# Antibody Fv replacements against acyl carrier protein 1

Target, acyl carrier protein 1: MDNIEQRVKKIVAEQLGVAEADIKNESSFVNDLGADSLDTVELVMALEDEFGMEIPDEEAEKITTVQQAIDYARANVKA

Starting Fv: VH: EVQLVQSGAEVKKPGESLKISCKASGYTKTIKLVGWVRQMPGKGLEWMGIILETDSASRYSPSFQGQVTISADKSISTAYLQWSSLKASDTAMYYCARIEPPRHFYLYWGQGTLVTVSS VL: DIQMTQSPSSLSASVGDRVTITCQASQDIGRYLNWYQQKPGKAPKLLIYDAGNLETGVPSRFSGSGSGTDFTLTISSLQPEDIATYYCQQGKRLFNRTFGQGTKVEIK

Here is the predicted structure of the unmutated complex.
Amino acid sequence: MDNIEQRVKKIVAEQLGVAEADIKNESSFVNDLGADSLDTVELVMALEDEFGMEIPDEEAEKITTVQQAIDYARANVKA
Amino acid sequence: EVQLVQSGAEVKKPGESLKISCKASGYTKTIKLVGWVRQMPGKGLEWMGIILETDSASRYSPSFQGQVTISADKSISTAYLQWSSLKASDTAMYYCARIEPPRHFYLYWGQGTLVTVSS
Amino acid sequence: DIQMTQSPSSLSASVGDRVTITCQASQDIGRYLNWYQQKPGKAPKLLIYDAGNLETGVPSRFSGSGSGTDFTLTISSLQPEDIATYYCQQGKRLFNRTFGQGTKVEIK
Repeated sequence: MDNIEQRVKKIVAEQLGVAEADIKNESSFVNDLGADSLDTVELVMALEDEFGMEIPDEEAEKITTVQQAIDYARANVKA
Repeated sequence: EVQLVQSGAEVKKPGESLKISCKASGYTKTIKLVGWVRQMPGKGLEWMGIILETDSASRYSPSFQGQVTISADKSISTAYLQWSSLKASDTAMYYCARIEPPRHFYLYWGQGTLVTVSS
Repeated sequence: DIQMTQSPSSLSASVGDRVTITCQASQDIGRYLNWYQQKPGKAPKLLIYDAGNLETGVPSRFSGSGSGTDFTLTISSLQPEDIATYYCQQGKRLFNRTFGQGTKVEIK
């Protein structure tokens, strides 16, 4: 588990009120982790803060799983 | 530039229903988050709740859960705050305000709607 | 629920005075503390976001500091147009974005 993966899972656990151990890379925020649309907006905001990035709305709509969040962060984290 | 225009002041009697509106224009993002804030006469600001206009997902302050309904009509970029039965204690100024992610603050505010409930 | 305790509840100062308003959160909110100014009869206006960042168009005499639970708004040289009520607000979550009770600032 790399640093980005662990940071994403920690954010997901904190924002959605789930145990880190219950989070799989393939977990869907809505279908598996109990998020609604407002939870996912807040989650995206938390990811932007953690990684110092801006996620355009159209890209944010595509981030529906933990793995997709990890992939986006890896591709867009500066330095 | 985002503008939030609220419906006009209301004078009502206890027991009457009311629906006030907040129309937005100039949004630069597809995520449209609108919050409602109450300010009773001479008092501070109280967060009431928030709604995502695209699918009407909402959250309420515990103090307001079950007391009001927050709703939206995406097709006209309008959010609503409504009461099924007003009380004199609902007399207040009501503001709508917008959060523009990733920011964590209300940058844009409506002008306020004064609701007066008296017999 | 995060409670925001603001002090003082009111103050009166002379033009040119340094004014300090404090805000304390009941739990750690990182840097996510906002300050709003509300003049009589007007909607609130964002002044400072994320503890210390001035919003566009806000005079440089306003500054904010703090992190965690203890935050301060400072007006380095109070001006007549600064007569207002100032509110802090925790911004850590989209929900339950509670405000402090406000600090009314007046000119002697």

The site was mostly helical, with the target's hydrophobic Leu38, Val41 and Met45 set among acidic residues such as Asp36, Asp39, Glu42, Asp49 and Asp57. Binder residues are labelled heavy or light and numbered sequentially along each chain, not by an antibody scheme. All structures were predicted, and every effect came from comparing computed interfaces rather than from measurement. Each candidate was built on the baseline, the best design up to that point.

## Heavy Lys29Phe and His104Arg

Heavy Lys29Phe with His104Arg was expected to leave binding about as it was. In CDR-H3, arginine lay against target Met45 as histidine had, while in CDR-H1 phenylalanine gave up only a marginal contact with target Asp57. The baseline stayed.

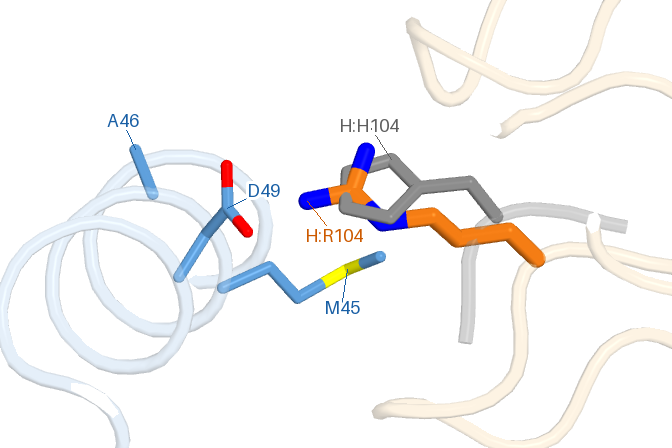
Heavy His104Arg near target Met45, Ala46 and Asp49, with the old side chain gray, the new one orange and target residues blue. These views use one predicted model apiece and draw its polar contacts as dashes; the text goes by what most predictions agree on, which may be fewer bonds.

## Heavy Arg59Met; light Leu94Tyr

Incorporating heavy Arg59Met and light Leu94Tyr reduced predicted affinity. Heavy Arg59 in CDR-H2 had formed salt bridges with target Asp36 and Asp39, which neutral methionine could not replace. In CDR-L3, tyrosine hydrogen-bonded to the target Met45 backbone but lost leucine's contact with target Val41 and its backbone bond to Glu42. Either replacement could have been responsible, and neither was kept.

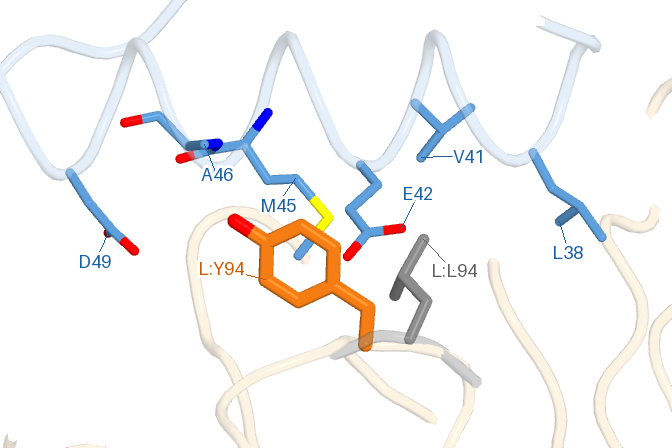
Light Leu94Tyr near target Val41, Glu42 and Met45.

## Heavy Ile31Ser, Arg59Val and Arg103Lys; light Phe95Arg

Heavy Ile31Ser, Arg59Val and Arg103Lys with light Phe95Arg seemed to diminish modelled affinity. The salt bridges to target Asp36 and Asp39 passed from heavy position 59 to light Arg95, which lost phenylalanine's packing against target Leu38. Heavy Ser31 let go of target Asp57. Relocating the charge apparently did not repay the lost packing, and the set was dropped.

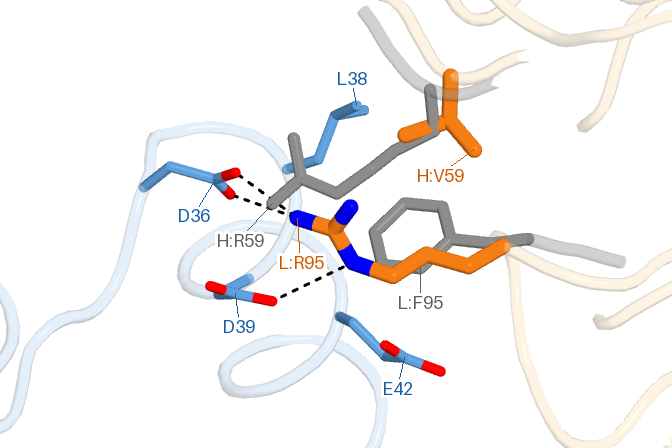
Light Phe95Arg and heavy Arg59Val near target Asp36, Leu38 and Asp39.

## Heavy Pro101Leu; light Tyr32His

Heavy Pro101Leu and light Tyr32His versus the baseline: roughly equivalent in predicted binding. Histidine in CDR-L1 preserved tyrosine's hydrogen bond and packing with target Asp49, suggesting that either polar ring could serve. Heavy Leu101 added contact with target Met45, but the pair was not retained.

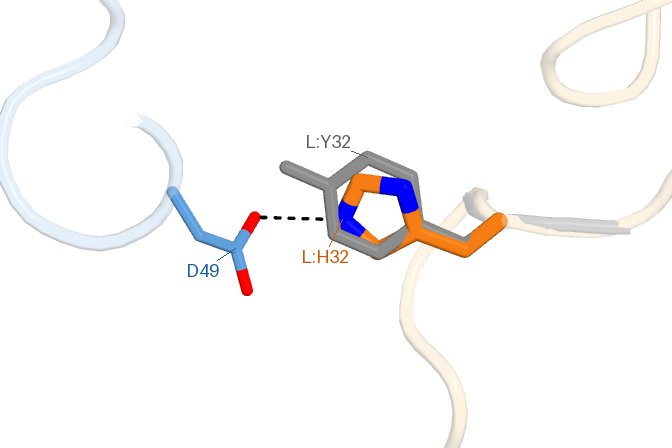
Light Tyr32His beside target Asp49, with the old binder overlaid on the new pose.

## Heavy Lys29Arg and Leu33Trp; light Arg31Ala

Next came heavy Lys29Arg and Leu33Trp with light Arg31Ala, which greatly worsened computed binding. Heavy Leu33 had only grazed target Leu38 and Val41, whereas tryptophan pressed against Val41 and Met45. The other two positions remained peripheral. The contacts did not explain the decline, and the baseline stood.

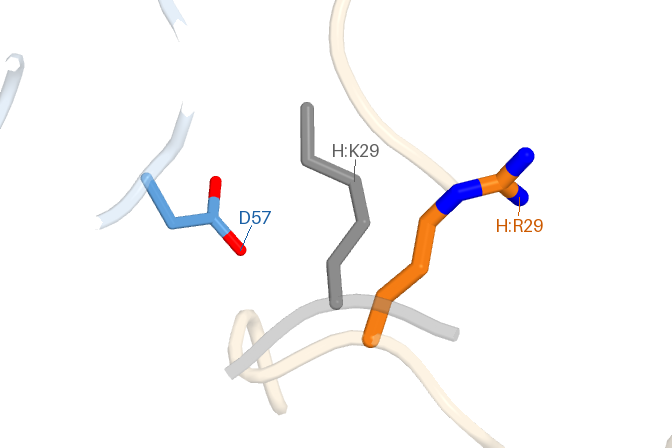
Heavy Lys29Arg near target Asp57.

## Heavy Leu52Phe; light Arg93Val

Swapped into the baseline, heavy Leu52Phe and light Arg93Val impaired predicted binding. Phenylalanine kept contact with target Ser37 and Leu38 and added Val41. Light Val93, short and uncharged, lost arginine's salt bridge and packing with target Glu42, which seemed the likelier cause. Both were discarded.

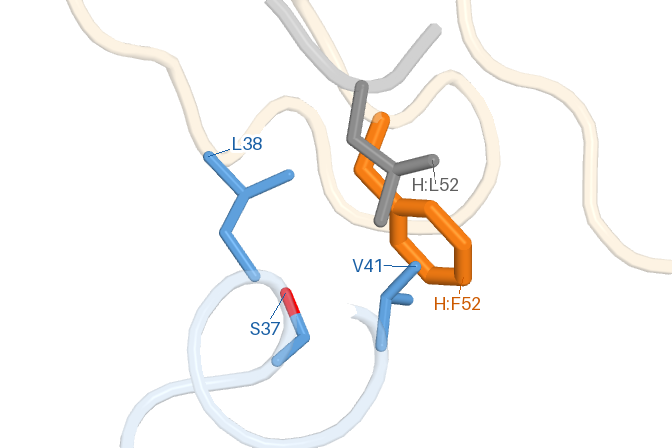
Heavy Leu52Phe near target Ser37, Leu38 and Val41.

## Heavy Leu52Phe, His104Arg and Leu107Glu; light Leu94Pro

Heavy Leu52Phe, His104Arg and Leu107Glu with light Leu94Pro were expected to weaken binding. Heavy Arg104 gained a salt bridge to target Asp49 and a hydrogen bond to the Met45 backbone. However, light Pro94, lacking an amide hydrogen, lost the backbone bond to target Glu42, and it no longer reached Val41. Those losses, or heavy Glu107's negative charge opposite an acidic target, may have outweighed the gains. Nothing was carried forward.

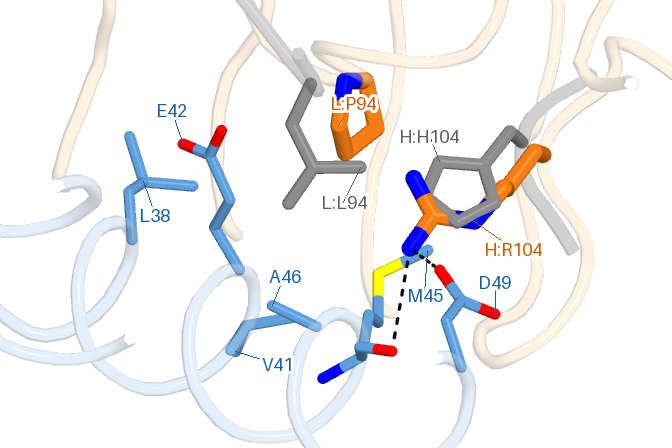
Light Leu94Pro and heavy His104Arg near target Val41, Glu42, Met45 and Asp49.

## Heavy Leu33Lys, Leu52Ile and Ala57Glu; light Tyr32Phe

Incorporating heavy Leu33Lys, Leu52Ile and Ala57Glu with light Tyr32Phe sharply reduced predicted affinity. The complex could not be modelled reliably, so any explanation was tentative. Two heavy positions near hydrophobic target Leu38 had become charged, and light Phe32 lacked the hydroxyl for bonding to target Asp49. The candidate was rejected.

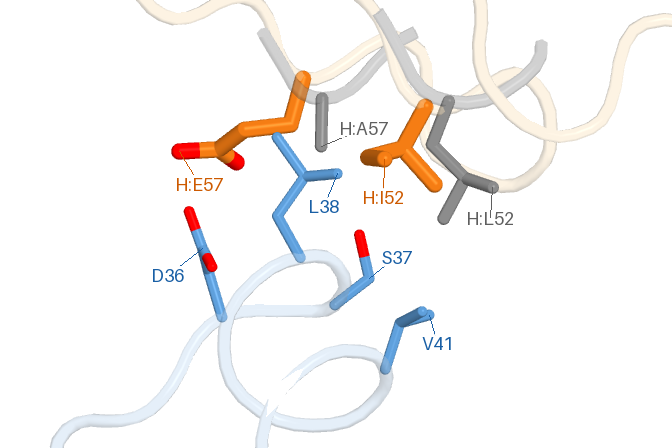
Heavy Leu52Ile and Ala57Glu near target Asp36, Ser37 and Leu38, with the candidate overlaid on the baseline pose.

## Heavy Thr30Leu, Ser58Thr, Pro101Leu and His104Arg

Heavy Thr30Leu, Ser58Thr, Pro101Leu and His104Arg seemed to enhance modelled affinity. Heavy Arg104 still rested on target Met45, but now also bonded to its backbone and formed a salt bridge with Glu48. Heavy Leu30 met target Glu58, and unchanged heavy Pro102 reached target Glu54. Arginine's long stem and charged tip plausibly suited a methionine bordered by acids, though earlier candidates carrying it had not improved. All four entered the baseline, with the credit shared.

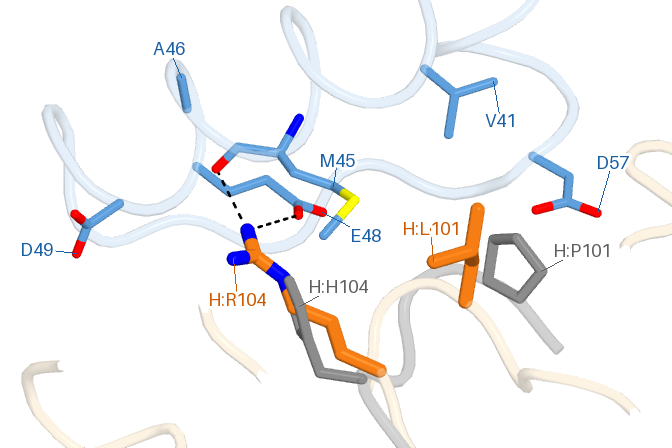
Heavy His104Arg and Pro101Leu near target Val41, Met45, Glu48 and Asp57, with the old binder overlaid on the new pose.

## Heavy Leu33Ile; light Leu94Arg

Heavy Leu33Ile and light Leu94Arg versus the new baseline: far weaker in predicted binding. Light Leu94 had covered target Val41 and Met45, whereas arginine only brushed Met45. The pose shifted, and heavy Ile31 lost its packing and backbone bond with target Asp57. A charge may have fitted the hydrophobic patch poorly. The pair was dropped.

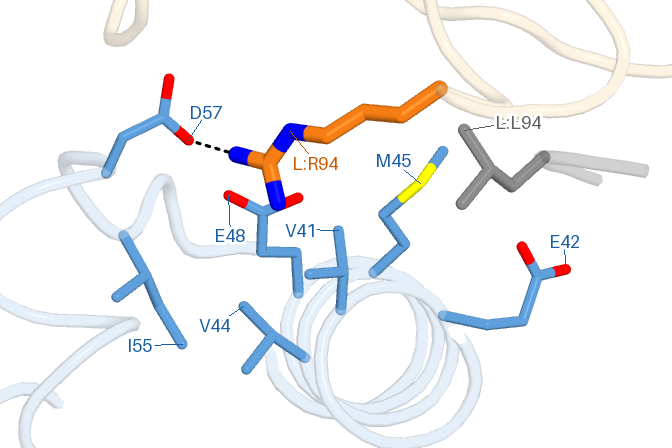
Light Leu94Arg near target Val41, Glu42 and Met45.

## Heavy Ile50Tyr and Leu101Thr; light Arg31Lys

Next were heavy Ile50Tyr and Leu101Thr with light Arg31Lys, which made computed binding much worse. Tyrosine gained packing against target Leu38, but threonine lost leucine's faint contacts with target Val41 and Met45. Heavy Pro102 left target Glu54, and heavy Arg104 lost its bond to the target Met45 backbone, suggesting a less well seated CDR-H3. The baseline was unchanged.

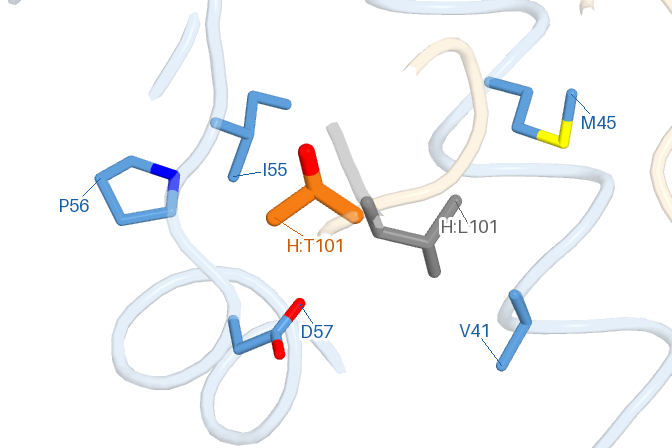
Heavy Leu101Thr near target Val41, Met45 and Asp57.

## Heavy Leu30Lys, Leu52Phe, Glu100Asp and Pro102Gly

Introduced into the baseline, heavy Leu30Lys, Leu52Phe, Glu100Asp and Pro102Gly impaired predicted binding. Lysine lost the contact with target Glu58, glycine lost that with Glu54, and phenylalanine found no new partner. Exchanging rigid proline for flexible glycine may also have loosened CDR-H3. None was kept.

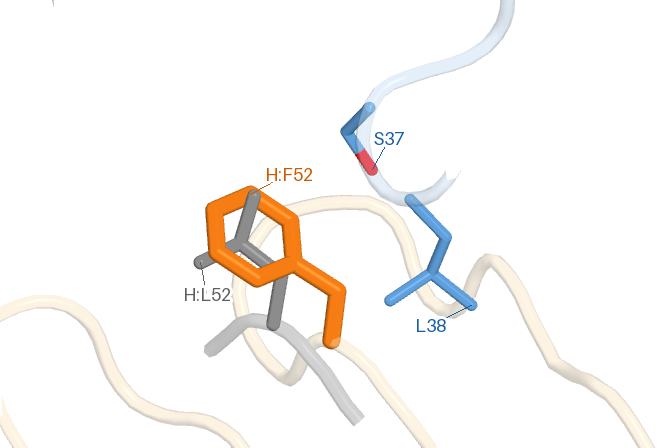
Heavy Leu52Phe beside target Ser37 and Leu38.

## Heavy Ile31Leu, Leu33Phe, Ala57Ser and Arg104Pro

Heavy Ile31Leu, Leu33Phe, Ala57Ser and Arg104Pro were expected to weaken binding severely. Proline lost all of arginine's interactions with target Met45 and Glu48, and heavy Leu31 no longer held target Asp57. Serine stayed against target Leu38, and phenylalanine's added packing on Leu38 and Val41 apparently could not compensate. The set was discarded.

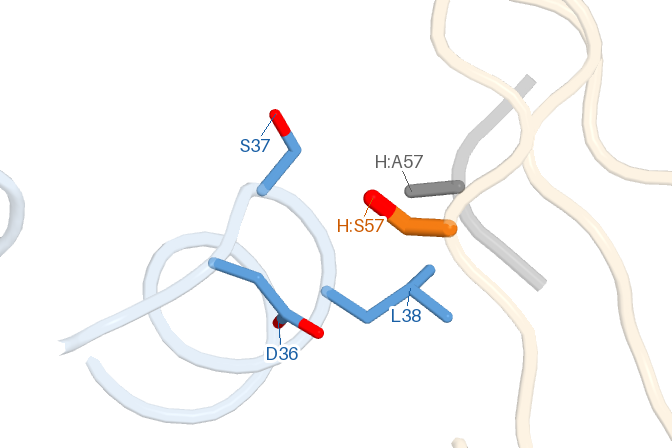
Heavy Ala57Ser near target Asp36, Ser37 and Leu38.

## Light Tyr32Asn and Leu94Tyr

Incorporating light Tyr32Asn and Leu94Tyr greatly reduced predicted affinity. The shorter asparagine scarcely reached target Asp49, and heavy Ile31 lost its backbone bond to target Asp57. Yet light Tyr94 still covered target Val41 and Met45 and made a backbone bond to Glu42, so the contacts only partly explained the drop. The baseline remained.

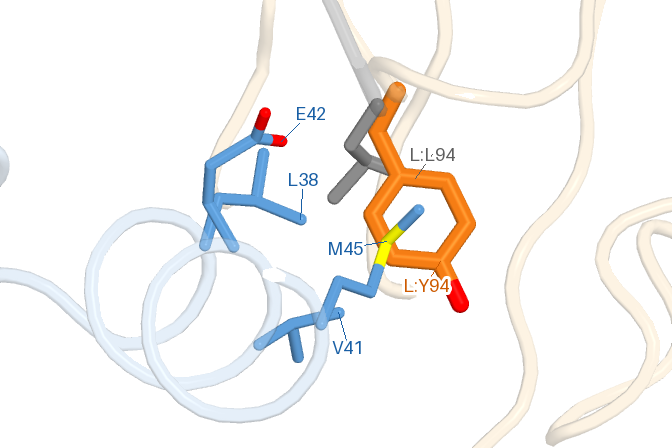
Light Leu94Tyr near target Leu38, Val41, Glu42 and Met45.

## Light Gly30Leu, Tyr32His and Phe95Leu

Light Gly30Leu, Tyr32His and Phe95Leu seemed to enhance computed affinity. Light Leu30 supplied packing against target Asp49 that glycine had lacked, while light His32 hydrogen-bonded to the same acid. Light Leu95 stayed on target Leu38 and traded packing against Glu42 for a backbone bond. The added bonds and coverage probably helped, although heavy Ile31 lost its backbone bond to target Asp57. All three joined the baseline.

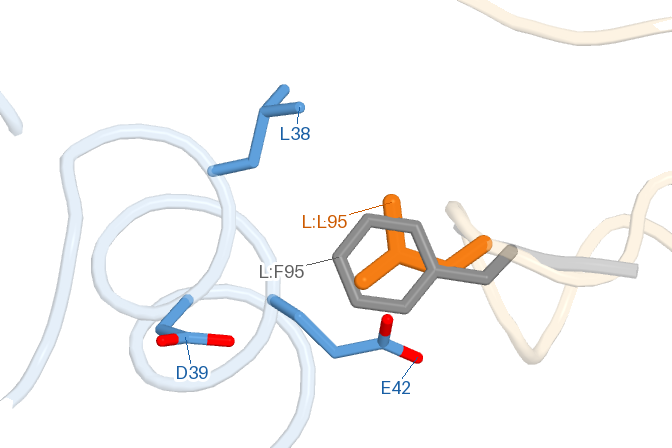
Light Phe95Leu near target Leu38, Asp39 and Glu42.

## Heavy Ala57Val and Ile99Leu

Next came heavy Ala57Val and Ile99Leu, which improved predicted binding. In CDR-H2, the larger valine reached target Asp36 as well as Leu38. Light Leu94 gained contact with target Leu38, while heavy Leu52 lost target Ser37 and Leu38. Better packing here was plausible, but heavy Leu99, which had no stable target contact, could have acted indirectly. Both were kept.

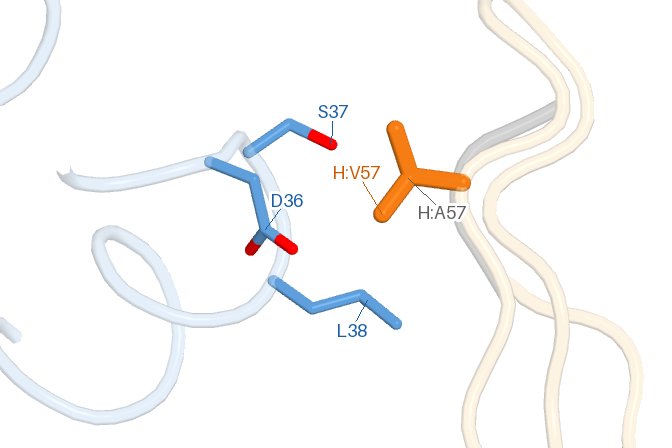
Heavy Ala57Val near target Asp36, Ser37 and Leu38.

## The resulting design and the target's preferences

That candidate was the best overall, with far stronger predicted binding than the start and a confidently modelled interface. It carried heavy Thr30Leu, Ala57Val, Ser58Thr, Ile99Leu, Pro101Leu and His104Arg, plus light Gly30Leu, Tyr32His and Phe95Leu.

Final Fv: VH: EVQLVQSGAEVKKPGESLKISCKASGYTKLIKLVGWVRQMPGKGLEWMGIILETDSVTRYSPSFQGQVTISADKSISTAYLQWSSLKASDTAMYYCARLELPRRFYLYWGQGTLVTVSS VL: DIQMTQSPSSLSASVGDRVTITCQASQDILRHLNWYQQKPGKAPKLLIYDAGNLETGVPSRFSGSGSGTDFTLTISSLQPEDIATYYCQQGKRLLNRTFGQGTKVEIK

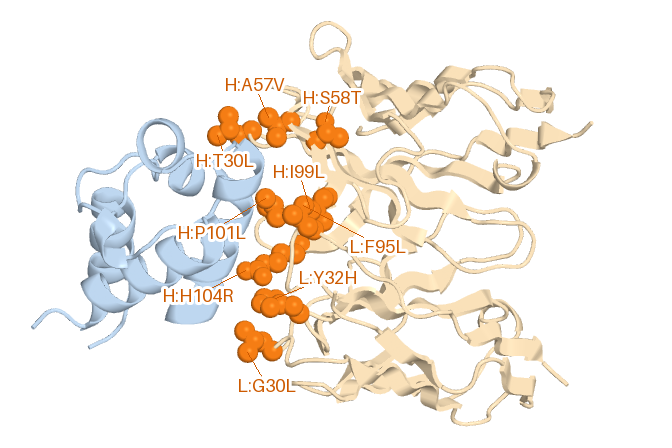
The final complex, with the target pale blue, the binder pale orange and side chains differing from the start as orange spheres.

The predictions favored positive charges around a hydrophobic center. Salt bridges joined heavy Arg59 to target Asp36 and Asp39, light Arg93 to target Glu42, and heavy Arg104 to target Glu48 and Asp49. In the final model, heavy Lys29, heavy Arg103 and light Lys92 also paired with target Asp57, Glu54 and Asp49, respectively.

At the center they favored moderate aliphatic side chains: light Leu94 over target Leu38, Val41 and Met45, and heavy Val57 beside target Leu38. The backbone at light Leu94 and Leu95 bonded to target Glu42. At the edges, light Leu30 and the polar ring of light His32 met target Asp49, heavy Leu30 and Ile31 lay against target Asp57, and heavy Pro102 covered target Glu54 and Ile55.

The predictions disfavored candidates that removed the arginines at heavy 59, heavy 104 or light 93, or replaced light Leu94, heavy Leu52 or heavy Leu33. Every candidate altering heavy Leu33 fared far worse, despite that residue's marginal contacts. Because replacements always came in groups, these preferences remained inferences about individual positions.